# Fitting a nanobody to a MarR family regulator

A helical surface that mixes greasy and charged side chains poses an awkward problem: a binder must cover the nonpolar parts without leaving buried polar groups unpaired. The target here, a MarR family winged helix-turn-helix transcriptional regulator from Bacteroidales, offers such a surface. All structures and outcomes below are model predictions, and none comes from an experiment.

Target sequence: MDNEMISKMGFMMEQALGSMTSLLAAGFKAQGIDLPHSQYAVLRLLYTCNEPLTQIKIAEILKKDASAIKRTVDILERKGLVERKALNGRTNCVICTDKAFALKDAVTATANETLQMIFCDFTNEELKDFANILNRISESKNG

Starting nanobody: DVQLQASGGGSVQAGGSLRLSCVASQNISYFFPMGWYRQVPGSQRERVALIGSIMFIIAGSVEGRFTISRDNAKNSIYLQMNNLKPEDSAVYYCRASSVNSYWGQGTQVTVSS

Folding the sequences together gives this model.
Amino acid sequence: MDNEMISKMGFMMEQALGSMTSLLAAGFKAQGIDLPHSQYAVLRLLYTCNEPLTQIKIAEILKKDASAIKRTVDILERKGLVERKALNGRTNCVICTDKAFALKDAVTATANETLQMIFCDFTNEELKDFANILNRISESKNG
Amino acid sequence: DVQLQASGGGSVQAGGSLRLSCVASQNISYFFPMGWYRQVPGSQRERVALIGSIMFIIAGSVEGRFTISRDNAKNSIYLQMNNLKPEDSAVYYCRASSVNSYWGQGTQVTVSS
């Protein structure tokens, strides 16, 4: 195991993520969609989740602090893309509006094309190994 | 299932231009990405440019000199190559991606110093 390679992996992951998110943002802009990555991450989760989500649960799933998610949800609400609804008398959930659902196909198609362009030159075995490594990293718990 | 016919290669002096064309036998709206790759004998094919329905990517080594475009009505993609350099000499292949990858036969580009 090469210690120099390992010491650079954090930086390499940051650069790779930055390249991927920049390409996705360019795709949204080309479609006339104003959707920075933090806002897209929340919308994607709401598009795919089958249950009502509170802001705390969104923060937990995305591994972000609660105040960052609150700011993102506030912005999405001002854009008319989400709204807060009472789940019970004390707790609100975040749901997509009709405006957000009208964007769903375009947002999803842009994201899918971005991923196809990023990964089209890798073999299925390489992608399987990469996904396994990413899952193992993401499942690690801090002591 | 799709057949790709690449053309437009040839010999040109450094600083010159060429335009490559790739015509598909089927409606290209079902293939994304499509793109251009190049290969020098004894080396692996390298990606030059990719294009989808929304976005494109250009390799850093040719950024500012090459432009990729797509015309769905003509079932074609194109590579405009400007300010050509001897290191751009290669066989250029077009590719269409779906569940499988489909490749054209290639077109030779030769740039003289």

Numbering runs sequentially along each chain rather than following an antibody scheme. The site includes the target's nonpolar Leu23, Met117 and Cys120 and its acidic Glu113 and Asp121. Each round mutates the nanobody and compares the result with the parent sequence, the best design so far.

## Round 1: Leu50→Phe

With Leu50→Phe in CDR2, predicted affinity decreases sharply. Leucine rests against the target's Met117, whereas the phenylalanine variant yields no reliable binding pose. A rigid ring may be too bulky here, and the parent keeps leucine.

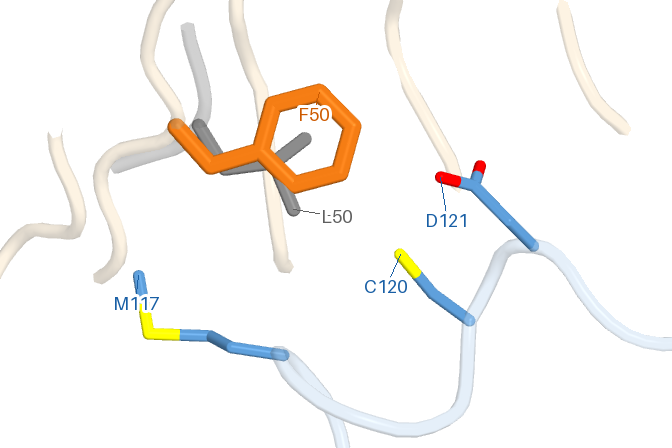
Leu50→Phe near the target's Met117, Cys120 and Asp121, with the old side chain gray, the new one orange and target residues blue. In every panel, a dashed line is a polar contact in that particular model; some don't hold up in repeat predictions, and the text doesn't count them.

## Round 2: Pro33→Phe

Pro33→Phe in CDR1 is computed to be favorable and enters the parent sequence. Both residues touch the target's Met117 and Cys120, but an aromatic ring plausibly covers these sulfur-containing side chains better. The gain comes even though the nanobody's Arg95 loses its hydrogen bond to the Cys120 backbone.

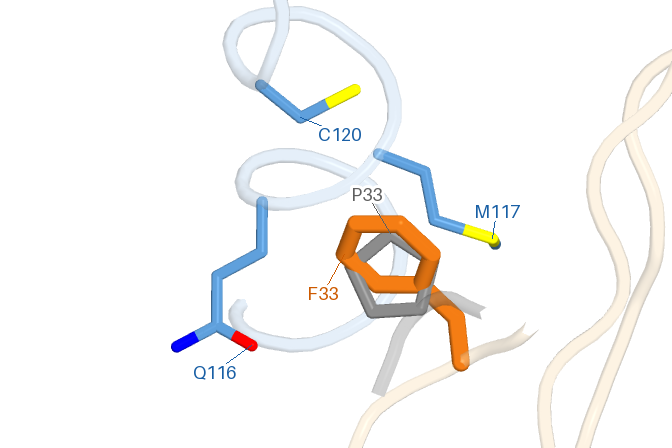
Pro33→Phe beside the target's Gln116, Met117 and Cys120.

## Round 3: Leu50→Ile

The Leu50→Ile variant is predicted to bind worse and is dropped. Isoleucine still meets the target's Met117, and the nanobody's Ile57 gains contact with Ile118, so the contacts do not explain the decline. Since the two isomers differ in branching, shape probably matters as well as size.

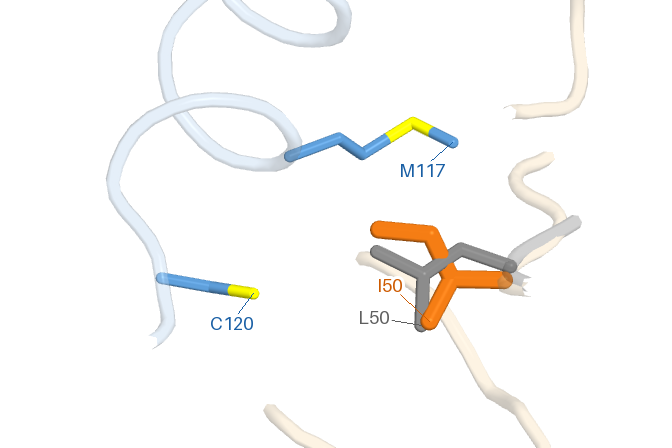
Leu50→Ile beside the target's Met117 and Cys120.

## Round 4: Phe32→Gly and Arg95→Ser

Together, Phe32→Gly in CDR1 and Arg95→Ser in CDR3 leave predicted affinity about level, so the parent stands. Phe32 only grazes the target's Glu113 and Gln116, and glycine keeps a faint contact with Glu113. Serine gives up arginine's contact with Cys120 and its salt bridge to Asp121. The nanobody's Arg47 gains a hydrogen bond to the target's Ile118 backbone, which may compensate.

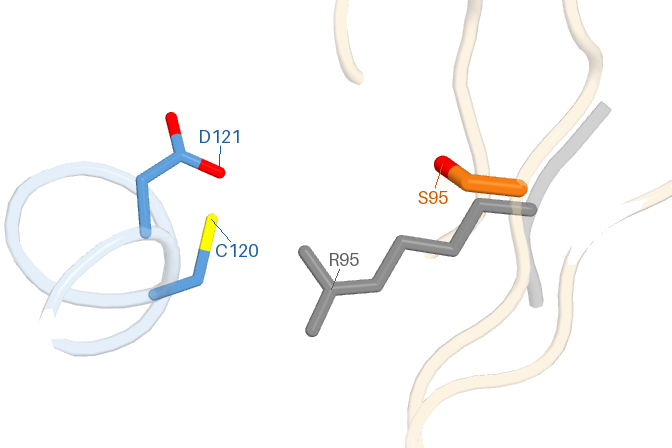
Arg95→Ser near the target's Cys120 and Asp121.

## Round 5: Ile54→Pro and Arg95→Tyr

Combining Ile54→Pro in CDR2 with Arg95→Tyr is computed to be strongly unfavorable, and both are discarded. The model cannot place this variant with confidence. In the parent, Ile54 lies against the target's Gln31, Thr110 and Glu113, and its backbone hydrogen-bonds to Glu113. Proline lacks a backbone NH, and tyrosine cannot form a salt bridge with Asp121; either could contribute.

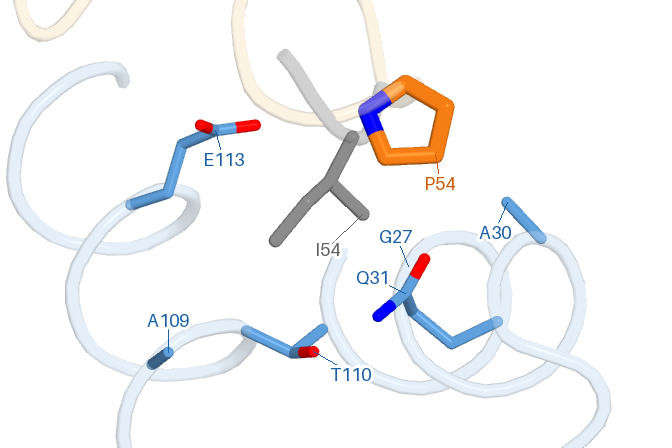
Ile54→Pro, with the variant laid onto the earlier pose, near the target's Gln31, Thr110 and Glu113.

## Round 6: Ser53→Gln

Predicted affinity is essentially unchanged by Ser53→Gln in CDR2, and serine stays. Its side-chain hydrogen bond to the target's Glu113 disappears while the backbone bond survives, suggesting that the hydroxyl is dispensable.

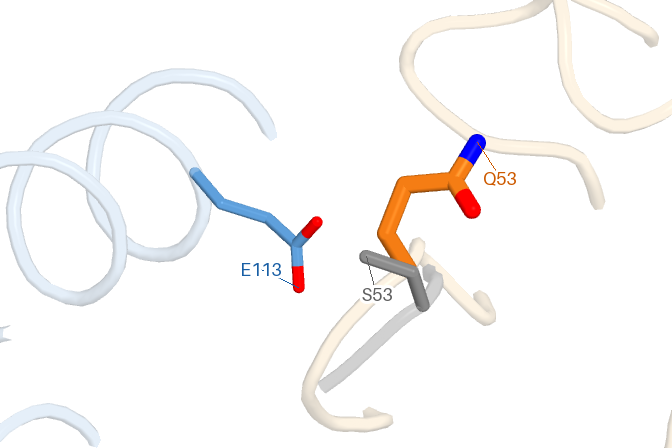
Ser53→Gln beside the target's Glu113.

## Round 7: Gly52→Tyr

Gly52→Tyr in CDR2 gives a far lower predicted affinity and is rejected. Glycine sits in light contact with the target's Glu113 and Met117, and with tyrosine no dependable pose emerges. There may be no room for a side chain, or the loop may need glycine's flexibility.

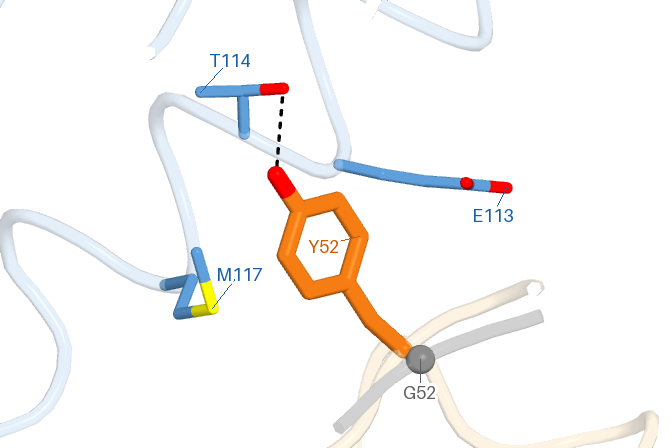
Gly52→Tyr near the target's Glu113, Thr114 and Met117.

## Round 8: Leu50→Trp

The nanobody is predicted to bind much worse with Leu50→Trp, so leucine remains. As with phenylalanine, a defined contact with the target's Met117 gives way to an uncertain pose, consistent with a space too tight for aromatic rings.

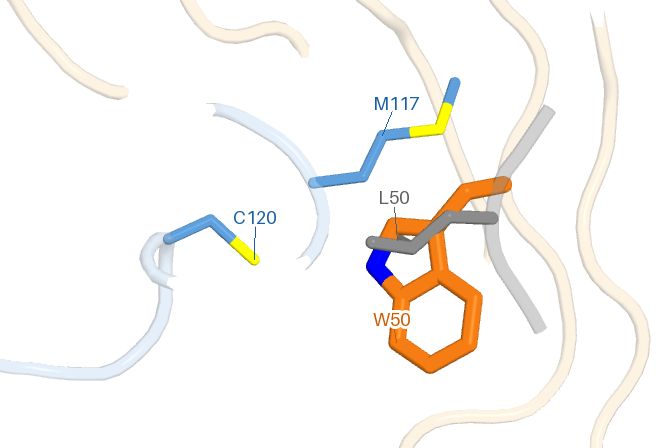
Leu50→Trp near the target's Met117 and Cys120.

## Round 9: Phe32→Trp and Ser53→Lys

Predicted affinity increases with Phe32→Trp and Ser53→Lys, and both join the parent sequence. Tryptophan brushes the target's Glu113 and Gln116 much as phenylalanine does. Lysine keeps the backbone hydrogen bond to Glu113 but loses serine's side-chain bond. These contacts offer no clear explanation. A positive charge near Glu113 or a broader ring might help, but neither mutation can be credited alone.

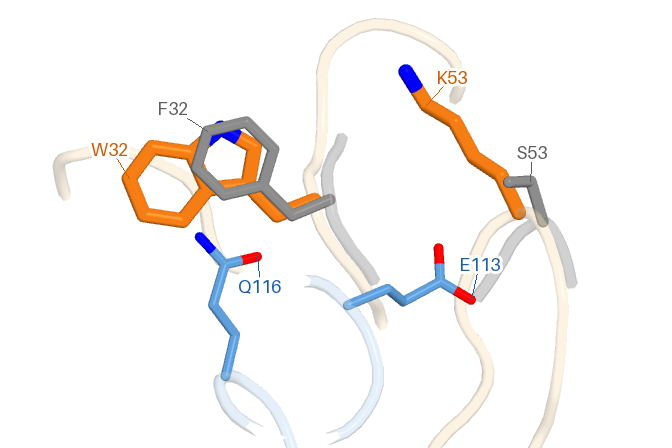
Ser53→Lys and Phe32→Trp near the target's Glu113 and Gln116.

## Round 10: Gly52→Asp

Gly52→Asp is computed to be highly unfavorable and is not kept. Where glycine skims the target's Glu113 and Met117, aspartate leaves the binding mode unresolved. Repulsion from Glu113 could contribute, but the similar result with neutral tyrosine points to crowding or loop shape.

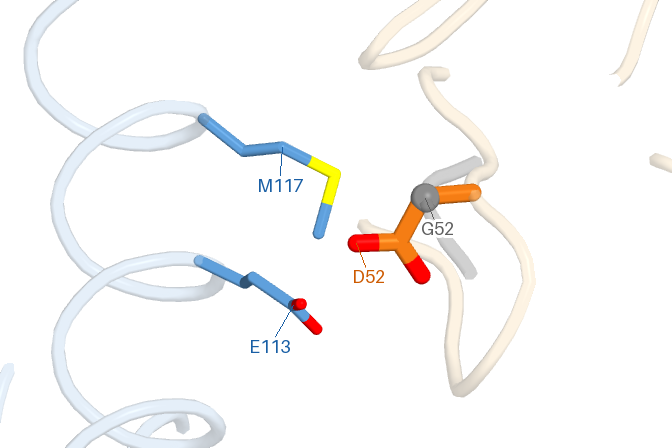
Gly52→Asp near the target's Glu113 and Met117.

## Round 11: Phe33→Pro

Reverting with Phe33→Pro lowers predicted affinity, so phenylalanine stays. Proline still reaches the target's Met117 and Cys120, although the nanobody's Arg95 no longer rests against Cys120. The preference seen in round 2 thus holds in the updated parent.

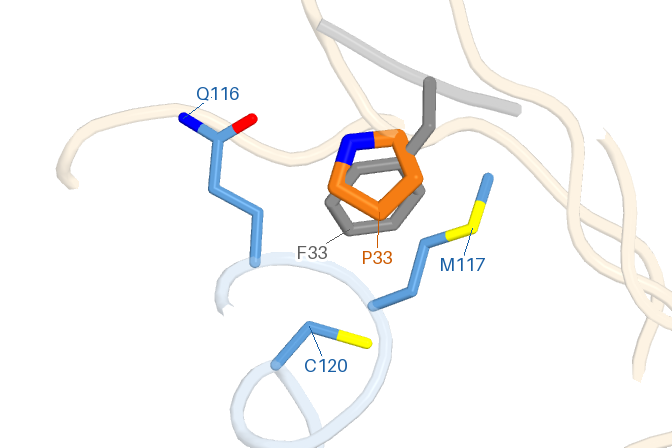
Phe33→Pro beside the target's Gln116, Met117 and Cys120.

## Round 12: Gly52→Met

Predicted affinity is much lower with Gly52→Met, and the parent retains glycine. Methionine presses against the target's Glu113, and the interface rearranges. The nanobody's Phe33 and Leu50 lose contact with Met117, and Arg47 loses its hydrogen bond to that residue's backbone. Arg47 and Leu50 now meet the target's Cys120, and Trp32 settles against Gln116. The added side chain appears to push the nanobody off Met117.

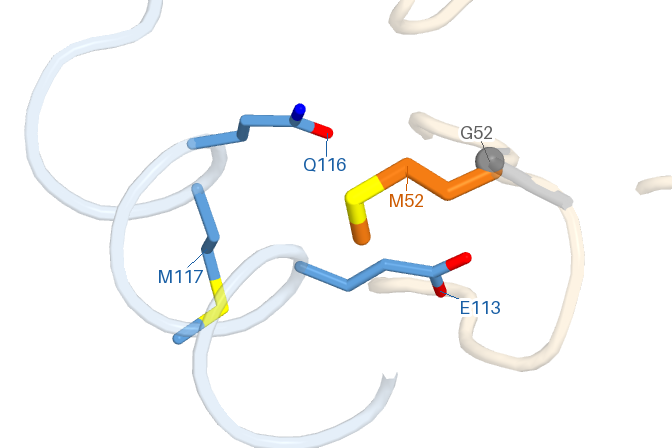
Gly52→Met, with the old binder laid onto the new pose, near the target's Glu113, Gln116 and Met117.

## Round 13: Gly52→Lys and Arg95→Lys

A variant carrying Gly52→Lys and Arg95→Lys is predicted to bind far worse and is set aside. No trustworthy pose remains to show whether lysine can replace arginine against the target's Cys120 and Asp121. The earlier substitutions at position 52 make the loss of glycine the likelier cause, though this pair does not isolate it.

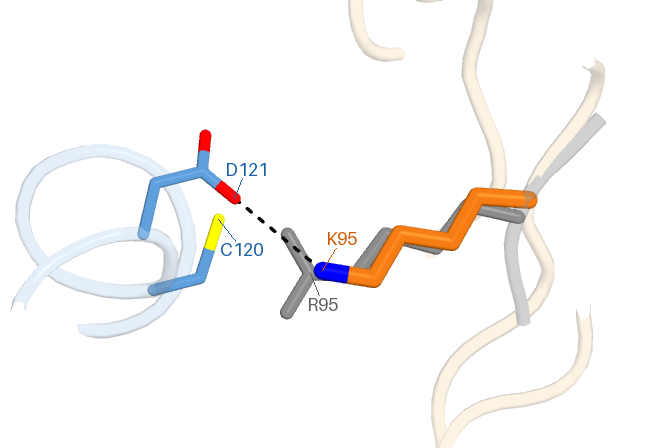
Arg95→Lys near the target's Cys120 and Asp121.

## Round 14: Met55→Asn

With Met55→Asn in CDR2, predicted affinity is higher, and the mutation is carried forward. Methionine lies against the target's Gly27, Thr114 and Met117. Asparagine gives up Met117 but hydrogen-bonds to Thr114 and the Leu23 backbone, while keeping the Gly27 contact and the backbone bond to Glu113. The nanobody's Ile57 also reaches the target's Ile118. A short amide seems to suit this spot by pairing with polar groups that methionine leaves unpartnered.

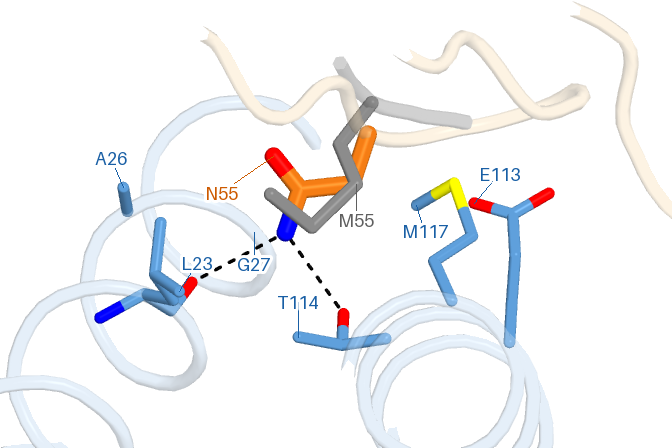
Met55→Asn among the target's Leu23, Gly27, Glu113, Thr114 and Met117.

## Round 15: Ile57→Gly

Ile57→Gly in CDR2 causes a large decrease in predicted affinity and is dropped. Isoleucine covers the target's Leu23, Met117 and Ile118, while glycine makes no lasting contact. The nanobody's Phe56 moves onto the target's Ala26, Gly27 and Met117, and Asn55 loses its Gly27 contact and its bonds to Leu23 and Glu113. Ile57 therefore seems to hold the loop in position as well as bury nonpolar surface.

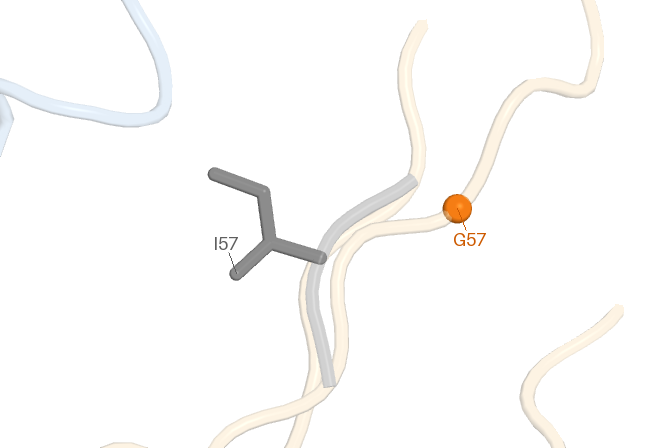
Ile57→Gly, with the old binder laid onto the new pose and no target residue close enough to be drawn.

## Round 16: Ile54→Leu

Ile54→Leu is computed to be roughly neutral, leaving the parent unchanged. Leucine keeps the contacts with the target's Gln31, Ala109, Thr110 and Glu113, including the backbone bond to Glu113. It adds a backbone hydrogen bond to Gln31, while the nanobody's Ile57 loses touch with Ile118. These changes may offset each other.

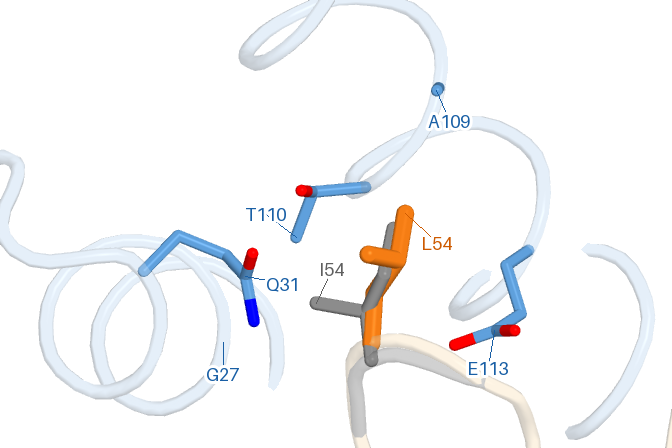
Ile54→Leu among the target's Gln31, Ala109, Thr110 and Glu113.

## What this target wants from a binder

The best design carries Phe32→Trp, Pro33→Phe, Ser53→Lys and Met55→Asn. Its modelled interface is confident, and it is predicted to bind far better than the starting nanobody.

Final sequence: DVQLQASGGGSVQAGGSLRLSCVASQNISYFWFMGWYRQVPGSQRERVALIGKINFIIAGSVEGRFTISRDNAKNSIYLQMNNLKPEDSAVYYCRASSVNSYWGQGTQVTVSS

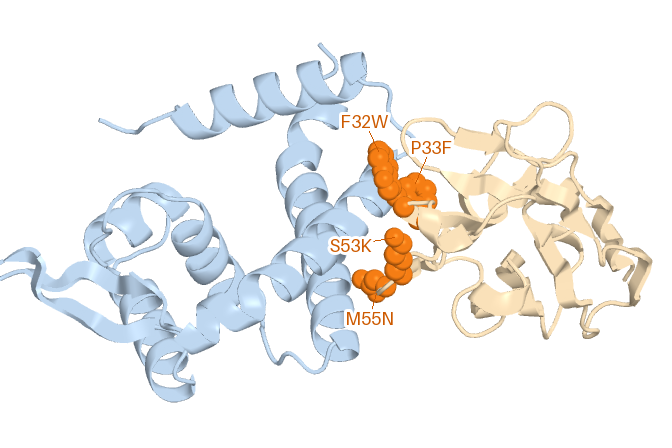
The final complex, with the target pale blue, the nanobody pale orange and side chains that differ from the start as orange spheres.

The predictions favor close nonpolar cover around the target's Met117, supplied by the nanobody's aromatic Phe33 and aliphatic Leu50 and Ile57. They also favor polar partners nearby: the backbone of nanobody residues 53 to 55 bonds to the target's Glu113, and Asn55 pairs with Thr114 and the Leu23 backbone. Isoleucine and leucine serve about equally at position 54, while Trp32 and Lys53 are supported only as a pair.

The target's Asp121 is met by the nanobody's Tyr37, Arg47 and Arg95, although Arg95 can become serine, alongside Phe32→Gly, at little predicted cost.

The predictions argue against replacing Gly52, putting an aromatic ring or isoleucine at position 50, returning to proline at 33, or removing the side chain at 57. Proline at 54 is also suspect, though it appears only with a second mutation.